A tyrosine sits among the aliphatic side chains on the β-strands of Halomonas LptA, a lipopolysaccharide export protein, and marks the site approached here by a 64-residue minibinder. All structures and binding outcomes below come from computation, not experiment.

Target sequence: MKAFVRTALFALAVPLSAAAQNSQAPVEVEADRLDLDQRAGTAVYSGNVDIRQGNMQLRGERVEIQRNEAGELSLITATGERAYLRNQLENEETPMEGWGRRVIYHVAERRVELIDQAELTQGGDQFNGGRLEYFIDREVVQARSDVSGSEPQRIRMTLQPAQ

Starting binder: SDEAYRLFIRLLAEALGITDEEEIERLIEERDPSEAASLAFQLFLSGPGRFRVRLDENGDVSIR

Folding the sequences together gives this model.
């Protein structure tokens, strides 16, 4: 029986000597296909993509990873219907979770954009819009008007009552 | 082919500094697509280079 021959799992323990060595956890990537171009500095994963590092998870139908001129990871772009991001911070009882048809992680800035039908939940709070930004280190959410023009298009927020 | 896969693993080993011949032969013989994808990702993270690597859902690898 040859069940689940589609094994896109690879466990990656990467002790990289690049300048971006702050993360202690290995990056694990699952996908059906990979197209890597060293000269262009791009890697494209497609087909049920699931990327994990420590408490962070990114899922999508397609994920493109880019390096800058110094060879450091610079941009990670996930797309899907919808792409998904999860981040569990220390001292948080629930994870931050985000959705968007496009999710962009700006590695150097530690900033996440959720674009098109964007939704983010954190600590019982919920945000919706066409574009949301999340700063991982500061746990700050910024929202902008919907760029896609469908419904709903307004920024919406639900906050826990103060005691 | 077997020759292409063997060349692929040897190239990755050279680029990544893997010198244990027993380990290299194991990688070639086992032909595990997840290990191959992991090595390709390590190559990508190692910096600029000249290779184009493609891995498909059947575990087939090509290098340019």
């Amino acid at each position: 029986m040859k069940a689940f021959v589609r094994t896109a799992l690879f466990a990656l323990a990467v002790p990289l000597s690049a300048a971006a060595q702050n993360s202690q956890a290995p990056v694990e990537v699952e996908a059906d296909r990979l197209d890597l171009d060293q000269r262009a500095g791009t890697a494209v994963y497609s087909g049920n993509v699931d990327i994990r590092q420590g408490n962070m998870q990114l899922r999508g139908e397609r994920v493109e990873i880019q390096r800058n001129e110094a060879g450091e990871l610079s941009l990670i772009t996930a797309t899907g219907e919808r792409a998904y991001l999860r981040n569990q911070l220390e001292n948080e009882e629930t994870p931050m979770e985000g959705w968007g048809r496009r999710v962009i992680y700006h590695v150097a800035e530690r900033r996440v954009e959720l674009i098109d039908q964007a939704e983010l939940t954190q600590g019982g709070d919920q945000f919706n819009g066409g574009r949301l930004e999340y700063f991982i280190d500061r746990e700050v959410v910024q929202a902008r008007s919907d760029v896609s023009g469908s419904e709903p298009q307004r920024i919406r927020m639900t906050l826990q009552p103060a005691q | 082919s077997d020759e292409a896969y063997r060349l692929f693993i040897r190239l990755l080993a050279e680029a990544l500094g893997i010198t244990d011949e027993e380990e290299i032969e194991r990688l070639i013989e086992e032909r595990d697509p997840s290990e191959a994808a992991s090595l390709a990702f390590q190559l990508f993270l190692s910096g600029p280079g000249r290779f184009r690597v493609r891995l498909d859902e059947n575990g087939d690898v090509s290098i340019r």

That tyrosine is target Y45. At the start, F41 on the binder's third helix packs against it, while binder F44 lies among target L36, A43, I65 and L73. The binder's following loop and first strand form backbone hydrogen bonds along target residues 32 to 39. Every change below is to the binder.

## Candidate 1: G47V

Carrying G47V, the binder is predicted to bind worse than the starting design, which remains the working design. The loop glycine only grazes target Q38 and R67, and the variant has no reliable pose. The loop may need a backbone shape that β-branched valine resists.

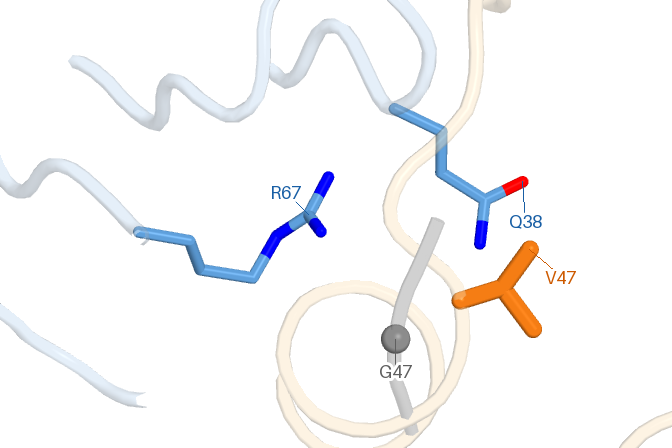
G47V overlaid on the earlier pose near target Q38 and R67, with the old side chain gray, the new one orange and target residues blue. Throughout, dashed lines are the polar contacts of just the one model drawn; the text follows the consensus of the predictions, so the two can differ.

## Candidate 2: L45A

L45A is predicted to benefit binding and is carried forward. On the third helix, leucine touches target V14 and L73, whereas alanine keeps only L73. Binder A37 gains target V29, and binder Q42 loses target L12. The smaller side chain may let the helix settle closer to the strands.

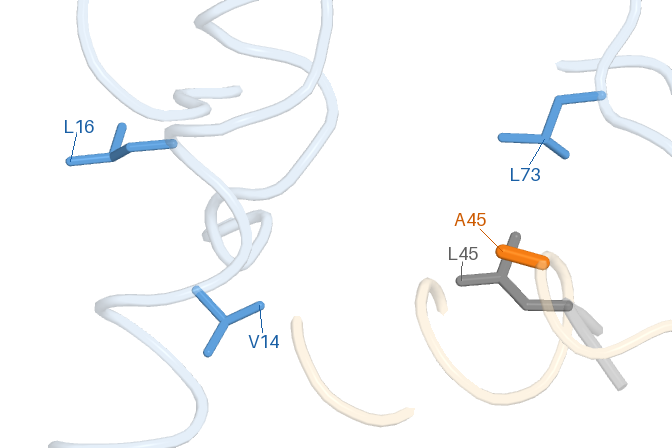
L45A with target V14, L16 and L73.

## Candidate 3: A45W+R54Y

After A45W+R54Y, predicted binding is greatly reduced, and the pair is dropped. No dependable pose emerges. Tryptophan may crowd the spot beside target L73, and tyrosine cannot keep the salt bridge from the binder's strand to target D35. Either could be responsible.

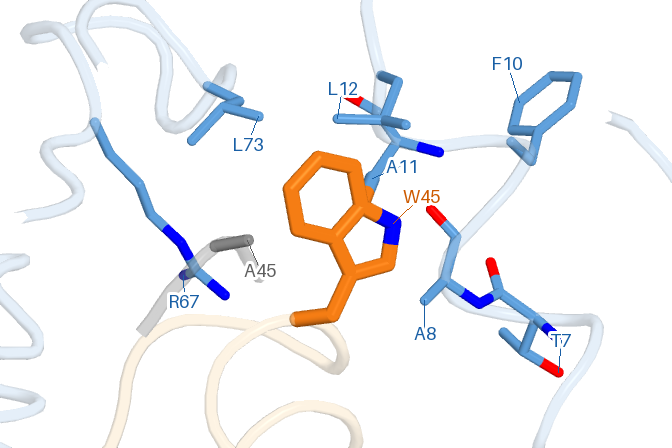
A45W with target residues including L12, R67 and L73.

## Candidate 4: F41Y+A45K

For F41Y+A45K, the computed outcome is strongly negative, so the working design stands. The variant's placement is uncertain. Binder F41 packs against target V27, V29, Y45 and I65, and binder A45 against target L73. Burying a hydroxyl or a charge there is plausibly costly.

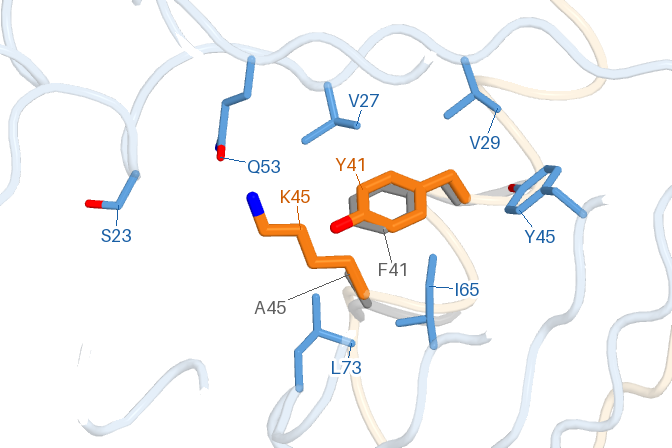
F41Y+A45K overlaid on the earlier pose, with target V27, V29, Y45, I65 and L73.

## Candidate 5: R50D+F51Y

With R50D+F51Y, the binder is expected to bind better, and both changes stay. In the binder's loop, aspartate trades a backbone hydrogen bond to target Q38 for a salt bridge with target R39. Tyrosine keeps the backbone pairing with Q38 and adds packing and a side-chain hydrogen bond. Both suit this polar loop, although binder R52 loses its bridge to target D37.

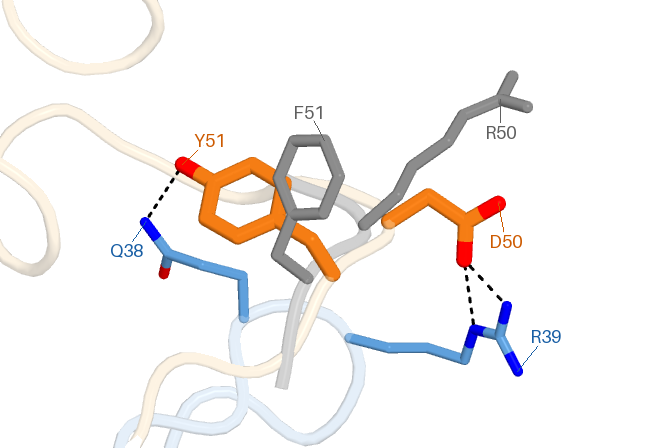
R50D+F51Y with target Q38 and R39.

## Candidate 6: E30V+S38A

E30V+S38A is predicted to be highly detrimental and is discarded. The model cannot place this variant with confidence. Binder E30 has no steady target contact, but binder S38 hydrogen-bonds to the backbone of target V29. Alanine cannot make that side-chain bond, making it the likelier, though unproven, cause.

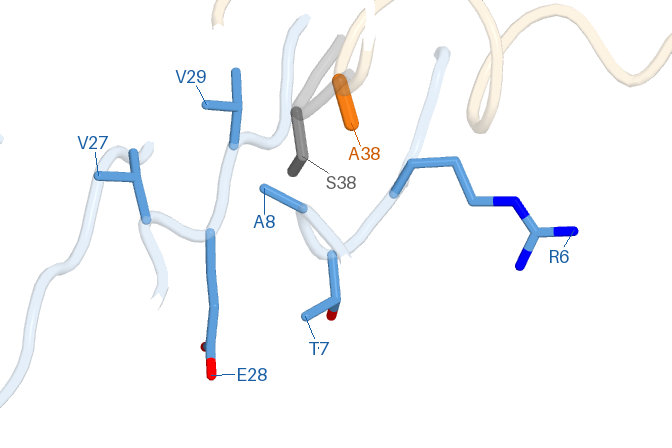
S38A with target residues including V27, E28 and V29.

## Candidate 7: A37L+L55M

Predicted binding improves after A37L+L55M, and the pair joins the working design. Alanine at 37 packs only against target V29, while leucine also reaches target E30, A31, L34 and Y45, apparently filling spare hydrophobic space. Methionine keeps the backbone pairing with target L34 but loses leucine's packing there. Binder S34 gains a hydrogen bond to the target V29 backbone, and the bridge to target D37 returns.

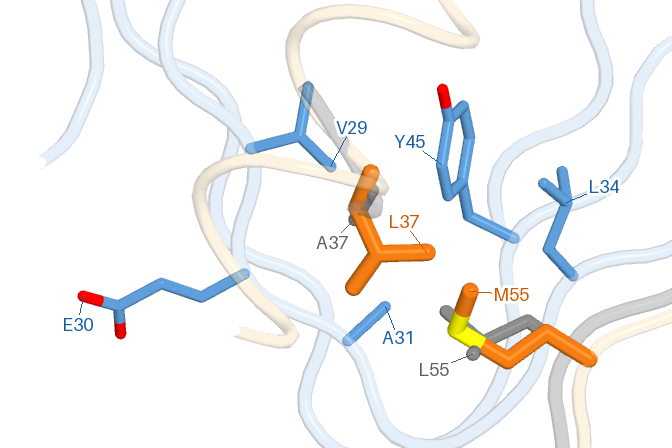
A37L+L55M with target V29, E30, A31, L34 and Y45.

## Candidate 8: E35N+L43Y+F44Y+G49S

The computed result for E35N+L43Y+F44Y+G49S is sharply negative, and none is kept. No trustworthy pose is found. Binder E35 has no steady contact, but L43 bonds to target Q38, F44 fills a broad pocket, and G49 pairs with the target R39 backbone. An added hydroxyl in the pocket or a stiffer loop could each disturb the fit.

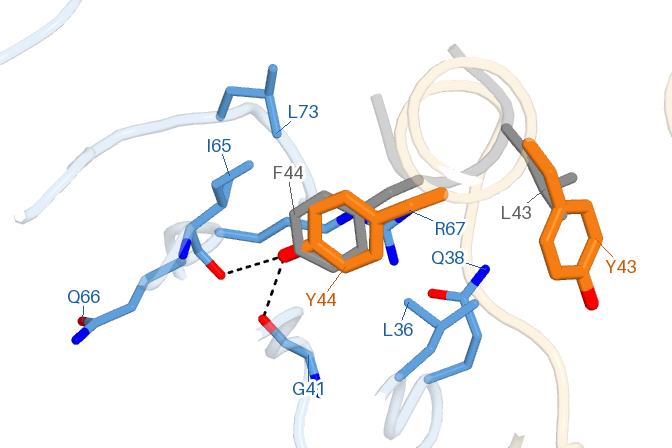
F44Y and L43Y with target residues including L36, Q38, I65 and L73.

## Candidate 9: D32E

Carrying D32E, the binder is modelled as binding worse, so aspartate stays. Neither residue in this binder loop contacts the target steadily, but binder S34 loses its hydrogen bond to target V29. The effect may be indirect, since aspartate often stabilizes the start of a helix better than glutamate.

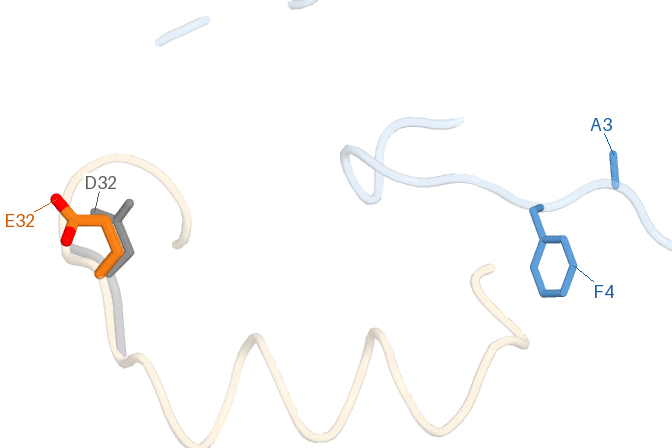
D32E with target A3 and F4.

## Candidate 10: Q42F+P48A

Q42F+P48A is predicted to help binding and is adopted. Glutamine on the third helix only brushes target F10 and L12, whereas phenylalanine packs against target L9, V14 and V27. Replacing the loop proline frees a backbone NH, and A48 makes a backbone hydrogen bond to target Q38 as binder G47 loses one. The two contributions cannot be separated.

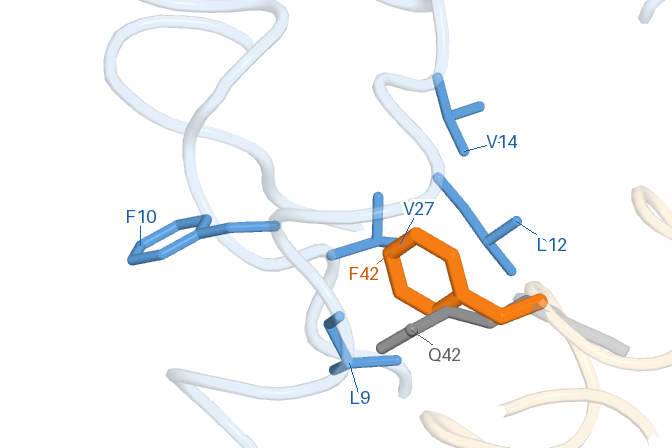
Q42F with target L9, F10, L12, V14 and V27.

## Candidate 11: L27H+F41S+F44Y+V53I

After L27H+F41S+F44Y+V53I, expected binding falls steeply, and the set is rejected. The pose shifts. Serine at 41 hydrogen-bonds to target Y45 but gives up packing against target V14, L16, V27, I65 and L73. Tyrosine at 44 keeps most pocket contacts and adds hydrogen bonds, isoleucine adds packing on target L36, and position 27 stays out of contact. The new contacts probably cannot repay the lost ring at 41.

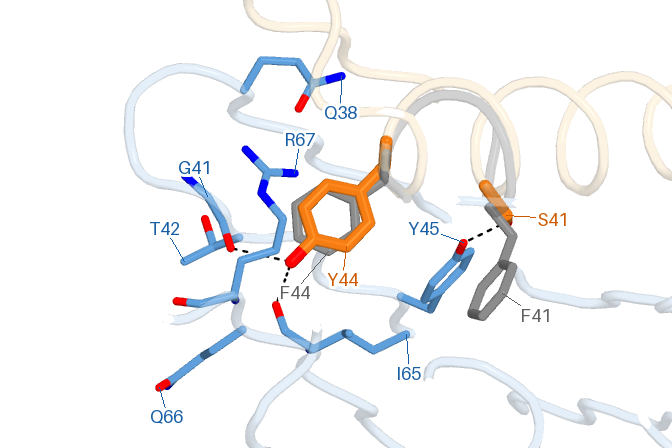
F41S and F44Y with target residues including G41, Y45, I65 and R67.

## Candidate 12: I18F+L39R+F42D+L43Y

For I18F+L39R+F42D+L43Y, the computed outcome is heavily negative, leaving the working design unchanged. The pose is unresolved. Binder L39 and F42 both touch target L9, and F42 also meets target V14 and V27, so charges here may suit the surface poorly. The roles of tyrosine near target L36 and of noncontacting position 18 are unclear.

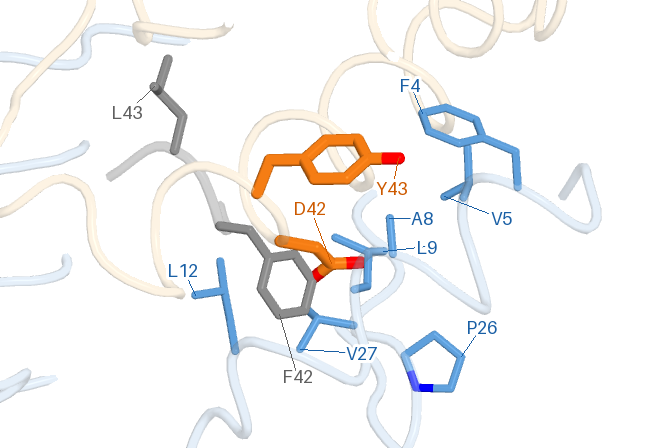
F42D and L43Y overlaid on the earlier pose, with target residues including L9, L12 and V27.

## Candidate 13: E30Y+L43T

With E30Y+L43T, the binder is predicted to bind worse, and neither change is retained. Threonine keeps the backbone hydrogen bond to target Q38 but loses leucine's packing on target L36, perhaps because it is too short. Tyrosine at the previously noncontacting position 30 only skims target K2 and A3. Binder R52 also loses its bridge to target D37.

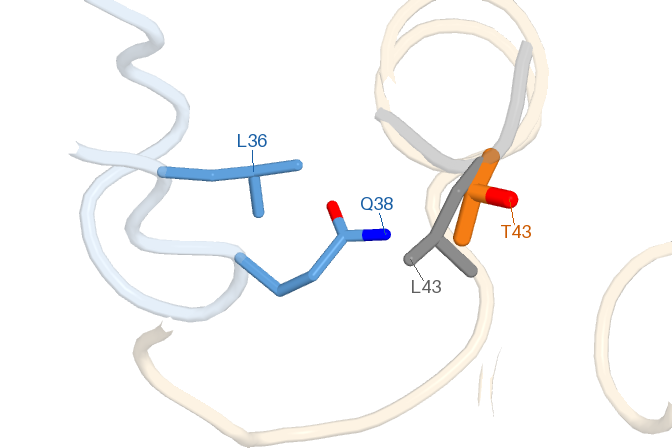
L43T with target L36 and Q38.

## Candidate 14: L16V+E30D+L39F+F41L

L16V+E30D+L39F+F41L is predicted to harm binding severely and is set aside. Of the ring's five packing partners, leucine at 41 keeps only target V14, suggesting that hydrophobicity alone is insufficient there. Phenylalanine at 39 loses target L9. Valine at 16 adds target L12, and aspartate at 30 scarcely reaches target R6.

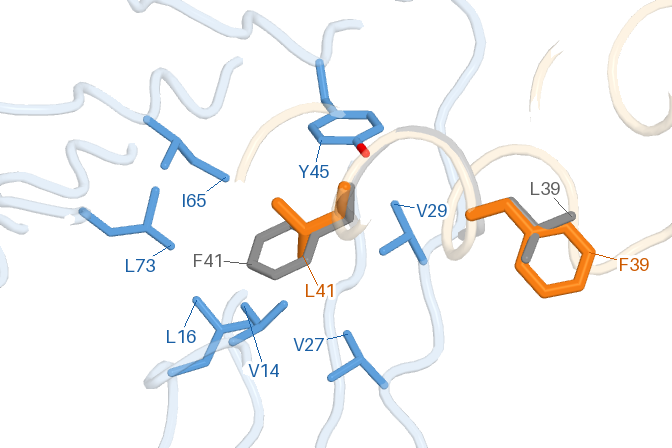
F41L and L39F with target residues including V14, V27, I65 and L73.

## Candidate 15: A36V+F42A+L43F+S62E

Modelled binding improves after A36V+F42A+L43F+S62E, which becomes the working design. Phenylalanine at 43 packs against target Q38 as well as L36. Alanine at 42 surrenders target L9, V14 and V27, while binder F41 gains target V29 and Y45 and loses target L16. Positions 36 and 62 make no steady contact. A ring at 42 thus appears dispensable, though no single change can take the credit.

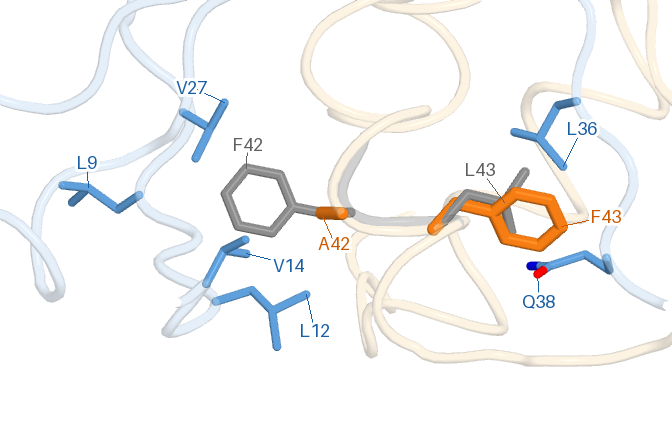
F42A and L43F with target L9, V14, V27, L36 and Q38.

## Candidate 16: E22D

The computed effect of E22D is essentially flat, and glutamate remains. This second-helix position has no steady target contact with either residue, and its charge is conserved. Binder E57 comes close to the like-charged target D32, with no evident cost.

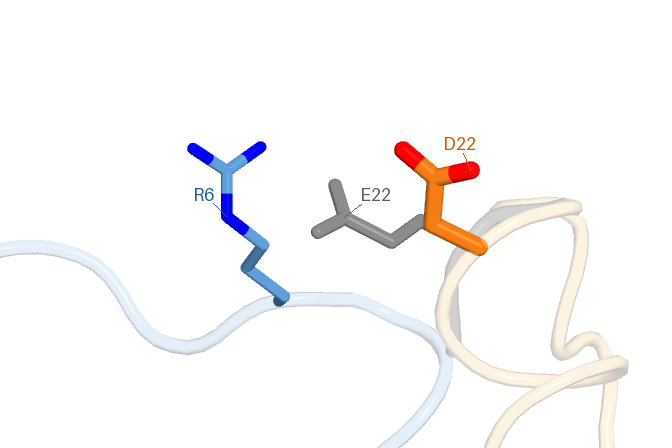
E22D with target R6.

## Candidate 17: L16M+S38H

Carrying L16M+S38H, the binder is expected to bind worse, so the pair is left out. Methionine on the first helix packs against target L12, which leucine hardly reaches. Histidine keeps serine's hydrogen bond to target V29 and adds packing there. However, binder S34 loses its own bond to V29, and binder F41 loses packing on target Y45. The larger side chain at 38 may nudge the helix out of place.

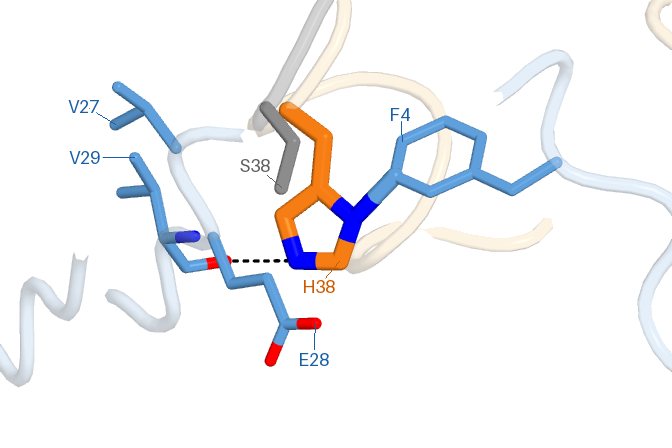
S38H with target F4, V27, E28 and V29.

## What this target favors

Candidate 15 is the best design overall, with a confidently modelled interface and much better predicted binding than the start. It carries A36V+A37L+Q42A+L43F+L45A+P48A+R50D+F51Y+L55M+S62E.

Final binder: SDEAYRLFIRLLAEALGITDEEEIERLIEERDPSEVLSLAFAFFASGAGDYRVRMDENGDVEIR

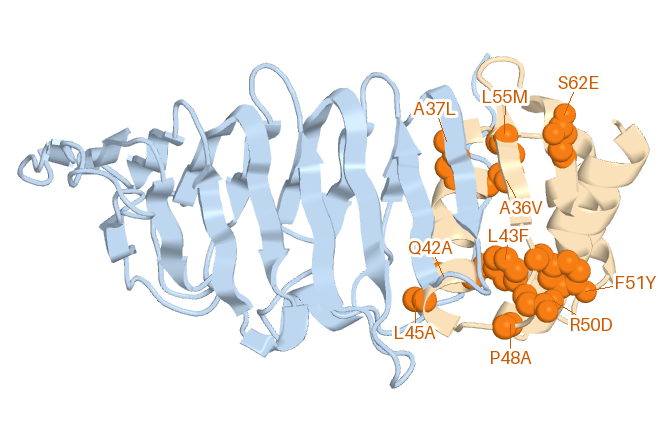
The final complex, with the target pale blue, the binder pale orange and side chains that differ from the start as orange spheres.

The predictions favor a hydrophobic helix face anchored by two phenylalanines. Binder F41 sits among target V27, V29, Y45, I51 and I65, and binder F44 among target L36, A43, I65, R67 and L73. They also favor leucine at binder 37 against target A31, L34 and Y45, phenylalanine at 43 over target L36 and Q38, and alanine at 45 beside target L73. Small serines at binder 34 and 38 hydrogen-bond to the target V29 backbone.

Beyond the helix, binder Y51, V53, M55 and E57 pair through their backbones with target Q38, L36, L34 and D32. The favored charges are complementary: binder D50 lies beside target R39, binder R52 bridges target D35 and D37, and binder E57 bridges target R33.

The predictions argue against valine at binder 47 and glutamate at binder 32. With less certainty, because these changes came in groups, they disfavor replacing F41, F44 or S38, bulk or charge at 45, threonine or tyrosine at 43, and charges at 39 and 42.